A mostly helical surface that mixes exposed hydrocarbon with charged side chains poses a double problem: a binder has to shield the nonpolar groups from water without leaving buried charges unpaired. Here such a site on the bacterial ribonuclease VapC was the target for a nanobody. All structures were generated by modelling, and the effects on binding were predicted from them rather than measured.

Target sequence: MILVDTSAWIDFFRGRRPLAEMVQQSLEANQVAICGPVMTEILRGFKSEKERNVVLPLLEGCRFLSQPDRLWEDAGNCGFHLRRIGKTVKTLDLLIACYAMAHSATILTSDGDFALMKKAGLDIGILP

Starting nanobody: QVQLVETGGGLVQAGGSLRLSCAASGNISRVLMMGWFRQAPGKQRELVAAIYGRVITYYADSVKGRFTISRDNTKGSVYLQMNSLKPEDTAVYYCAAFFFREDEGLIDYWGRGTQVTVSS

Modelled complex:
């Protein structure tokens, strides 16, 4: 199960290699999941009703990951501990990482925040 | 450039079936979505069914369970099987293909449409 983050979705829409191909292959294999934070970022980023009407049904066809029981507390605590070791990551990336851990999903991303979190000890898988 | 040609429309009694076909020519590599839209007289064009790749499908609530979209993996042709047709399904049906282009954003190509008329 592959949790596609916002950066990978954008690359897919724009046809930017290598992530566009990896997202396409994951969609064809029926392995794509989406979580609320990613859905929010994509929805707010549409530039027209035309884009929304074409893209939204695709996202709604993906496996939607349910909210983890302690999502807010776990993401907040993770961000606090990272800051104490000199690392600051975006709040939405903390939330995405928590979804991935709770659902045992691998994150498909080009965002360096996830690598920082993994190096800091979070039990997350990252593609590529 | 992409050309789309719809076939399979016609007149049918309520409760009947029709199968629409959409033949695609030109470069359809990296198509994001292919789909069927319809427009009844005096109404706005609406999305009826869409397919992304081979697995992800969308259906309007008004046609769920009655219509099925499918795609030929090799030729890029798209089909709409329409069962249990109702007079409310009477419309011109259009095939469309949507692409994200790196410098152009979302672009689309449309067929000329095929008339479907469902008599009561």

Numbering runs sequentially along each chain, not by an antibody scheme. Residues belong to the binder unless identified as the target's.

## Variant 1: Y52->R

Applied to the starting design, Y52->R in CDR2 was predicted to be strongly detrimental to binding. The tyrosine had rested against target V54, P57 and L58 and hydrogen-bonded to the backbone of target V54. Arginine instead bonded to target N30 and the backbone of target L27, in a shifted pose that cost I56 and F100 some packing. The new polar contacts apparently could not replace a ring on this nonpolar patch.

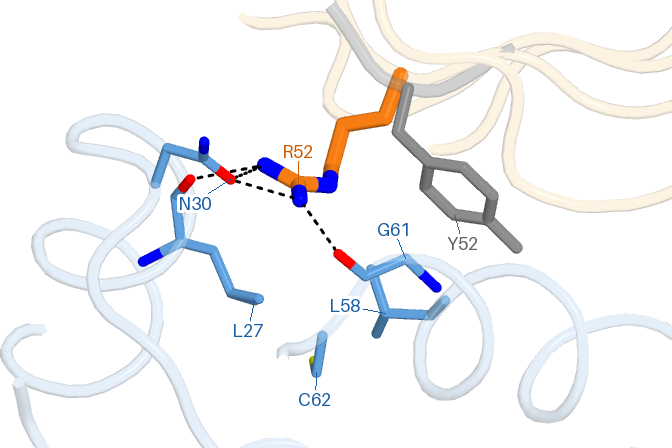
Y52->R near target L27, N30 and L58, with the old binder overlaid on the new pose (old side chain gray, new orange, target residues blue). Each close-up shows one of several predicted models, with close polar atoms joined by dashes; the text counts only contacts that most of the models share.

## Variant 2: D108->F

Predicted affinity fell sharply from that of the starting design after D108->F in CDR3. The aspartate had formed a salt bridge with target K50, which phenylalanine cannot do. The variant could not be placed reliably on the target, so the lost charge pair was only a plausible explanation.

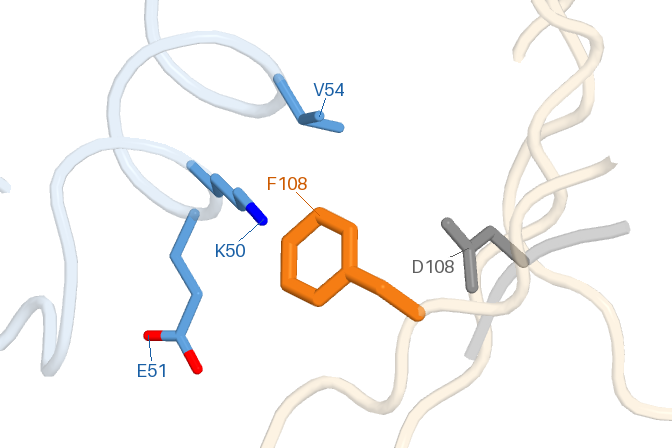
D108->F with target K50, E51 and V54.

## Variant 3: G53->L/Y58->K

Within CDR2, G53->L/Y58->K favored binding in the model, and this variant became the current lead. Glycine had only grazed target Q24, whereas leucine lay against target F12, Q24, L27 and E28. Lysine kept little of the tyrosine's contact with target P57, and L106 gained a backbone hydrogen bond to target E51. Filling vacant space with leucine was a likely source of the gain, although neither swap was tested alone.

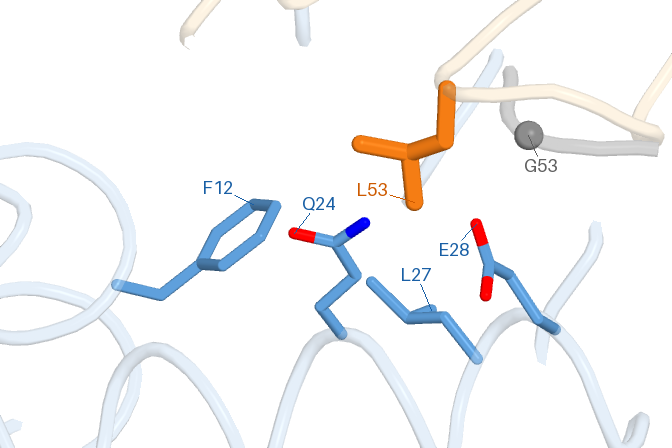
G53->L with target F12, Q24, L27 and E28.

## Variant 4: Y52->N

With Y52->N, the modelled association seemed to deteriorate greatly. Asparagine still touched target L58 but lost both the packing and the hydrogen bond at target V54. The binder shifted, and L53 left target F12. Since a long and a short polar replacement had both fared badly, the tyrosine probably helped to set the pose.

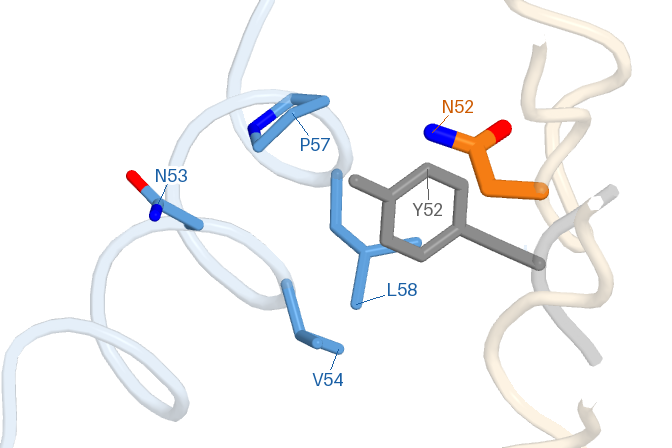
Y52->N with target V54, P57 and L58.

## Variant 5: F98->Y

Judged against the current lead, F98->Y in CDR3 conferred diminished predicted binding. Both rings contacted target K50 and V54, but elsewhere the binder lost contacts with target L27 and E28 and the backbone hydrogen bond from L106 to target E51. The added hydroxyl may have been awkward to accommodate, though the unchanged local contacts did not explain the result.

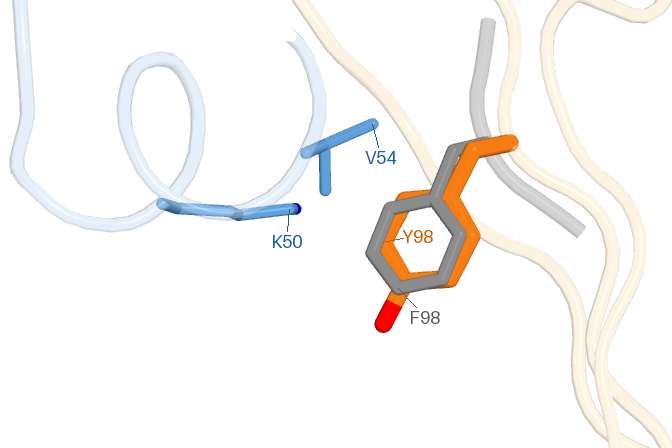
F98->Y with target K50 and V54.

## Variant 6: F100->L/D108->E

The CDR3 pair F100->L/D108->E was predicted to be detrimental to binding. Leucine retained the phenylalanine's contacts with target F13 and E51 but did not reach target V55. Glutamate preserved the salt bridge to target K50 without the aspartate's packing against it, and M33, I56 and F98 each lost a contact. Both swaps conserved chemical character, suggesting that shape mattered at one or both positions.

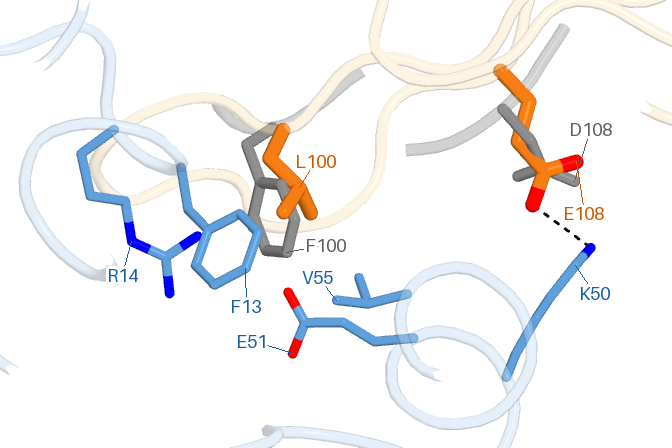
F100->L/D108->E with target F13, K50, E51 and V55.

## Variant 7: R30->Y

Relative to the current lead, computed affinity decreased markedly following R30->Y in CDR1. Arginine had hydrogen-bonded to the backbone of target F12, while tyrosine lay against target G15 and A20. Contact with such small residues presumably offered little in exchange for a flexible, charged hydrogen-bond donor.

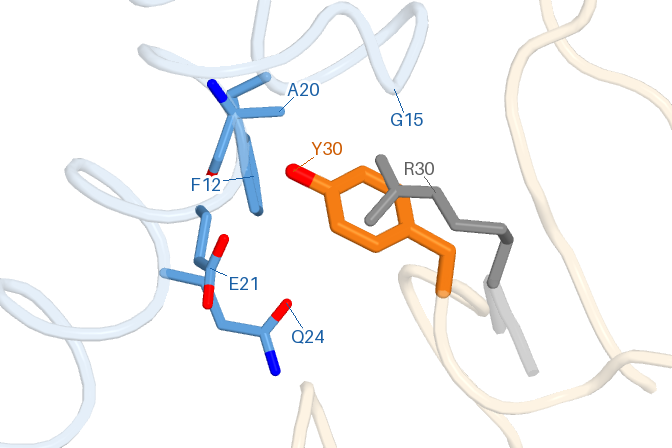
R30->Y with target F12, G15 and A20.

## Variant 8: K58->Q/D108->A

K58->Q/D108->A, spanning CDR2 and CDR3, strongly disfavored binding in the model. Glutamine settled against target P57, which lysine had only brushed. Alanine, however, made no lasting contact, so the salt bridge to target K50 disappeared, and F98 also lost that residue. The swaps were not separated, but the result agreed with variant 2 in suggesting a need for an acid at position 108.

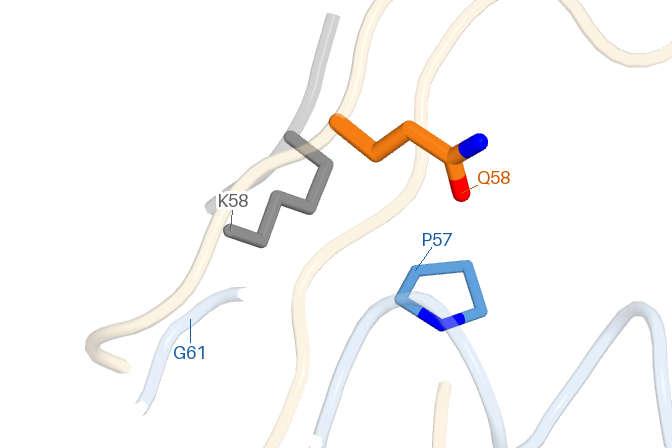
K58->Q with target P57 and G61.

## Variant 9: L32->M

With L32->M in CDR1, the predicted association appeared to weaken substantially. Leucine had contacted target F12, and methionine extended to target F13 and L58 as well. Meanwhile I56 lost target L27, F98 lost target K50, and L106 lost its backbone hydrogen bond to target E51. The longer, more flexible chain may have gained its reach at the expense of the surrounding fit.

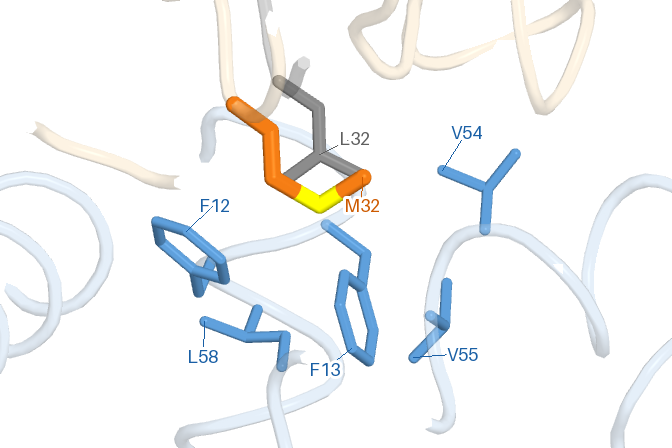
L32->M with target F12, F13 and L58.

## Variant 10: R54->P

Compared with the current lead, R54->P in CDR2 conferred weaker computed binding. Arginine had made only glancing contact with target E28, and proline had no stable partner. The neighboring L53 lost target F12 and Q24, while L32 moved from target F12 to target F13. Proline restricts the backbone and removes its amide hydrogen, so altered loop geometry was a plausible cause.

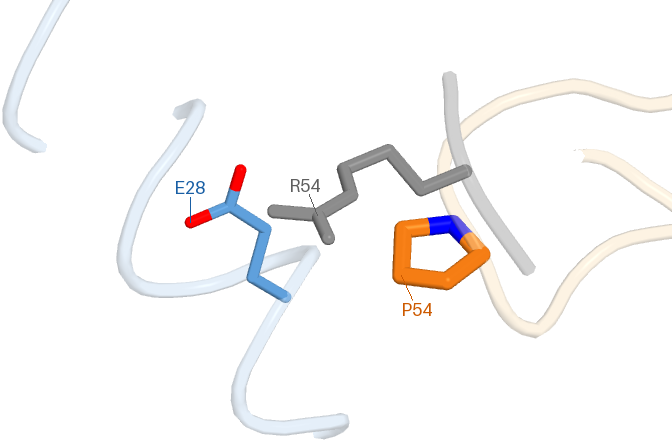
R54->P near target E28, with the old binder overlaid on the new pose.

## Variant 11: F100->V

Applied to the current lead, F100->V was predicted to be highly detrimental. The phenylalanine had spanned target F13, E51 and V55, whereas valine reached only the first of these. L106 also lost its backbone hydrogen bond to target E51. Consistent with variant 6, this single swap suggested that hydrophobicity was insufficient here without the reach of the ring.

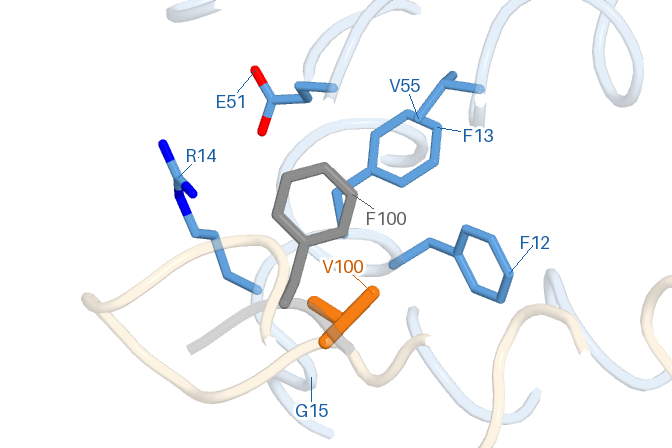
F100->V with target F13, E51 and V55.

## Variant 12: L106->F

Predicted affinity increased following L106->F in CDR3, and the swap was carried into the current lead. Phenylalanine covered target K50, E51 and V54 as leucine had, although the backbone hydrogen bonds to the first two were gone. Elsewhere, R30 gained contact with target G15, and R54 gained a backbone hydrogen bond to target E28. The broad ring may have better covered the valine and the hydrocarbon stems of the two charged residues.

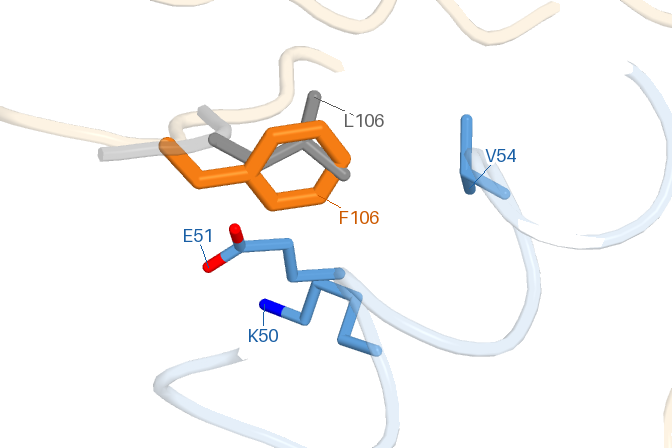
L106->F with target K50, E51 and V54.

## Variant 13: R30->S/F106->I

In CDR1 and CDR3, R30->S/F106->I heavily disfavored modelled binding. Serine gave up the arginine's contact with target G15. Isoleucine kept the ring's packing partners and restored a backbone hydrogen bond to target K50, but F100 lost target V55 and R54 lost its bond to target E28. Either swap could have been responsible, since earlier single swaps had favored both the arginine and the phenylalanine.

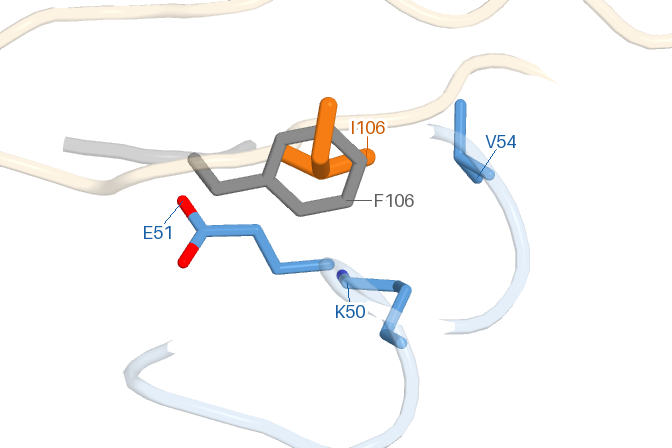
F106->I with target K50, E51 and V54.

## Variant 14: V55->S

With V55->S in CDR2, the computed association seemed to improve, and this variant became the current lead. Valine had simply leaned on target E28. Serine hydrogen-bonded to that residue through both side-chain and backbone interactions, while L53 ceased to touch it. A small hydroxyl donor probably suited the carboxylate better than a branched hydrocarbon did.

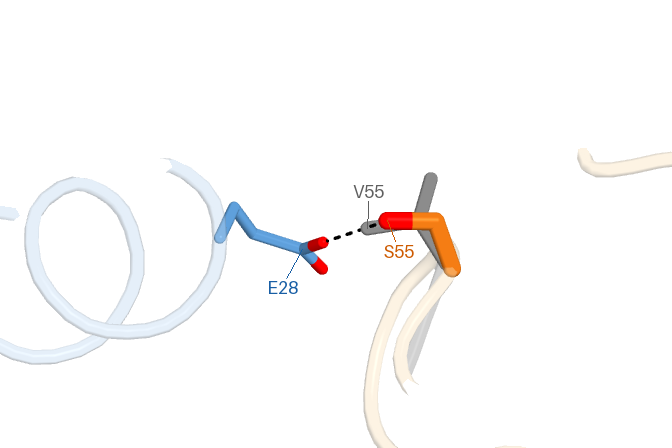
V55->S with target E28.

## Variant 15: L53->Y/I56->W

Judged against the current lead, L53->Y/I56->W in CDR2 conferred greatly diminished predicted binding. Tyrosine gained target E28 and L58 but lost target F12. Tryptophan lay on target P57, L58 and G61, away from the isoleucine's partners, target L27 and E28. R54 and S55 each lost a hydrogen bond to target E28, suggesting that one or both bulky rings had displaced the loop.

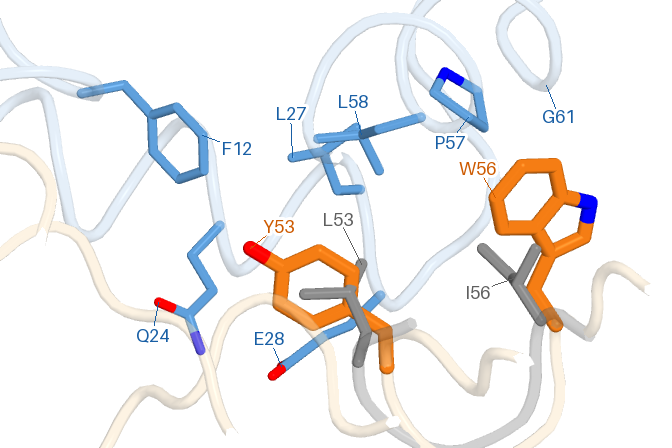
L53->Y/I56->W near target F12, L27, E28, P57 and L58, with the old binder overlaid on the new pose.

## Variant 16: V31->I

V31->I in CDR1 was predicted to be roughly neutral for binding and was not retained. Neither side chain made persistent contact with the target, so the extra carbon presumably had nothing to engage.

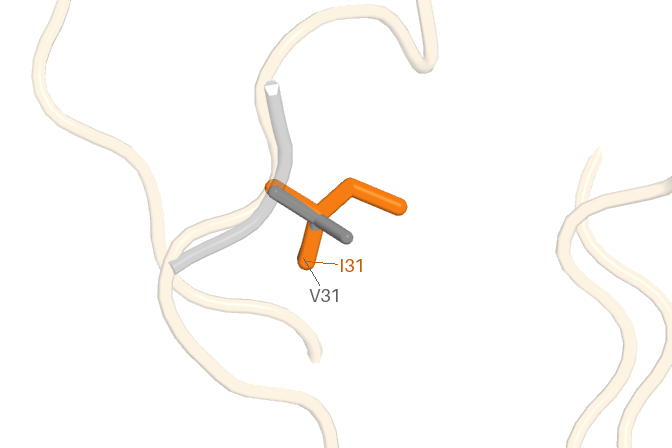
V31->I, with no target residue close enough to be drawn.

## Final design and site preferences

The best design overall was variant 14, which carried G53->L/V55->S/Y58->K/L106->F. Its interface was modelled with confidence, and its predicted binding was far better than that of the starting nanobody.

Final sequence: QVQLVETGGGLVQAGGSLRLSCAASGNISRVLMMGWFRQAPGKQRELVAAIYLRSITKYADSVKGRFTISRDNTKGSVYLQMNSLKPEDTAVYYCAAFFFREDEGFIDYWGRGTQVTVSS

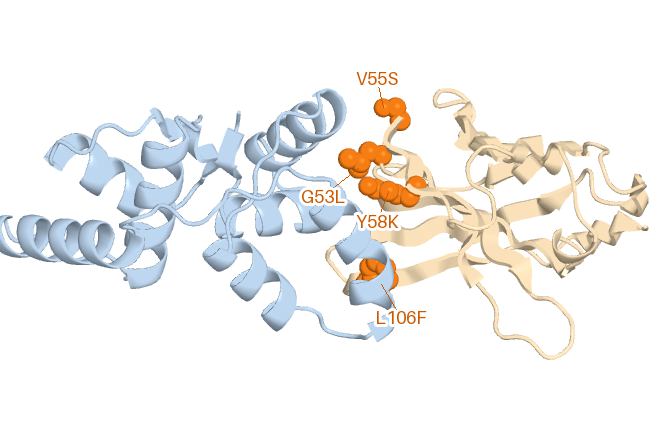
The final complex, with the target pale blue, the binder pale orange and side chains that differ from the start as orange spheres.

The predictions favored an aromatic core: Y52 on target V54 and L58, F100 spanning target F13, E51 and V55, and F98 and F106 over target K50 and V54. Aliphatic residues completed it, with L32 and L53 on target F12, I56 on target L27 and M33 on target V54. The preferred polar partners were aspartate at 108 for target K50, serine at 55 for target E28, and arginine at 30 near target G15.

The predictions argued against replacing Y52 with a nonaromatic polar residue, shrinking F100, removing the charge at 108, or placing proline at 54. Methionine at 32, tyrosine at 30 or 98, and large rings at 53 and 56 together were also disfavored, even where they touched more target residues.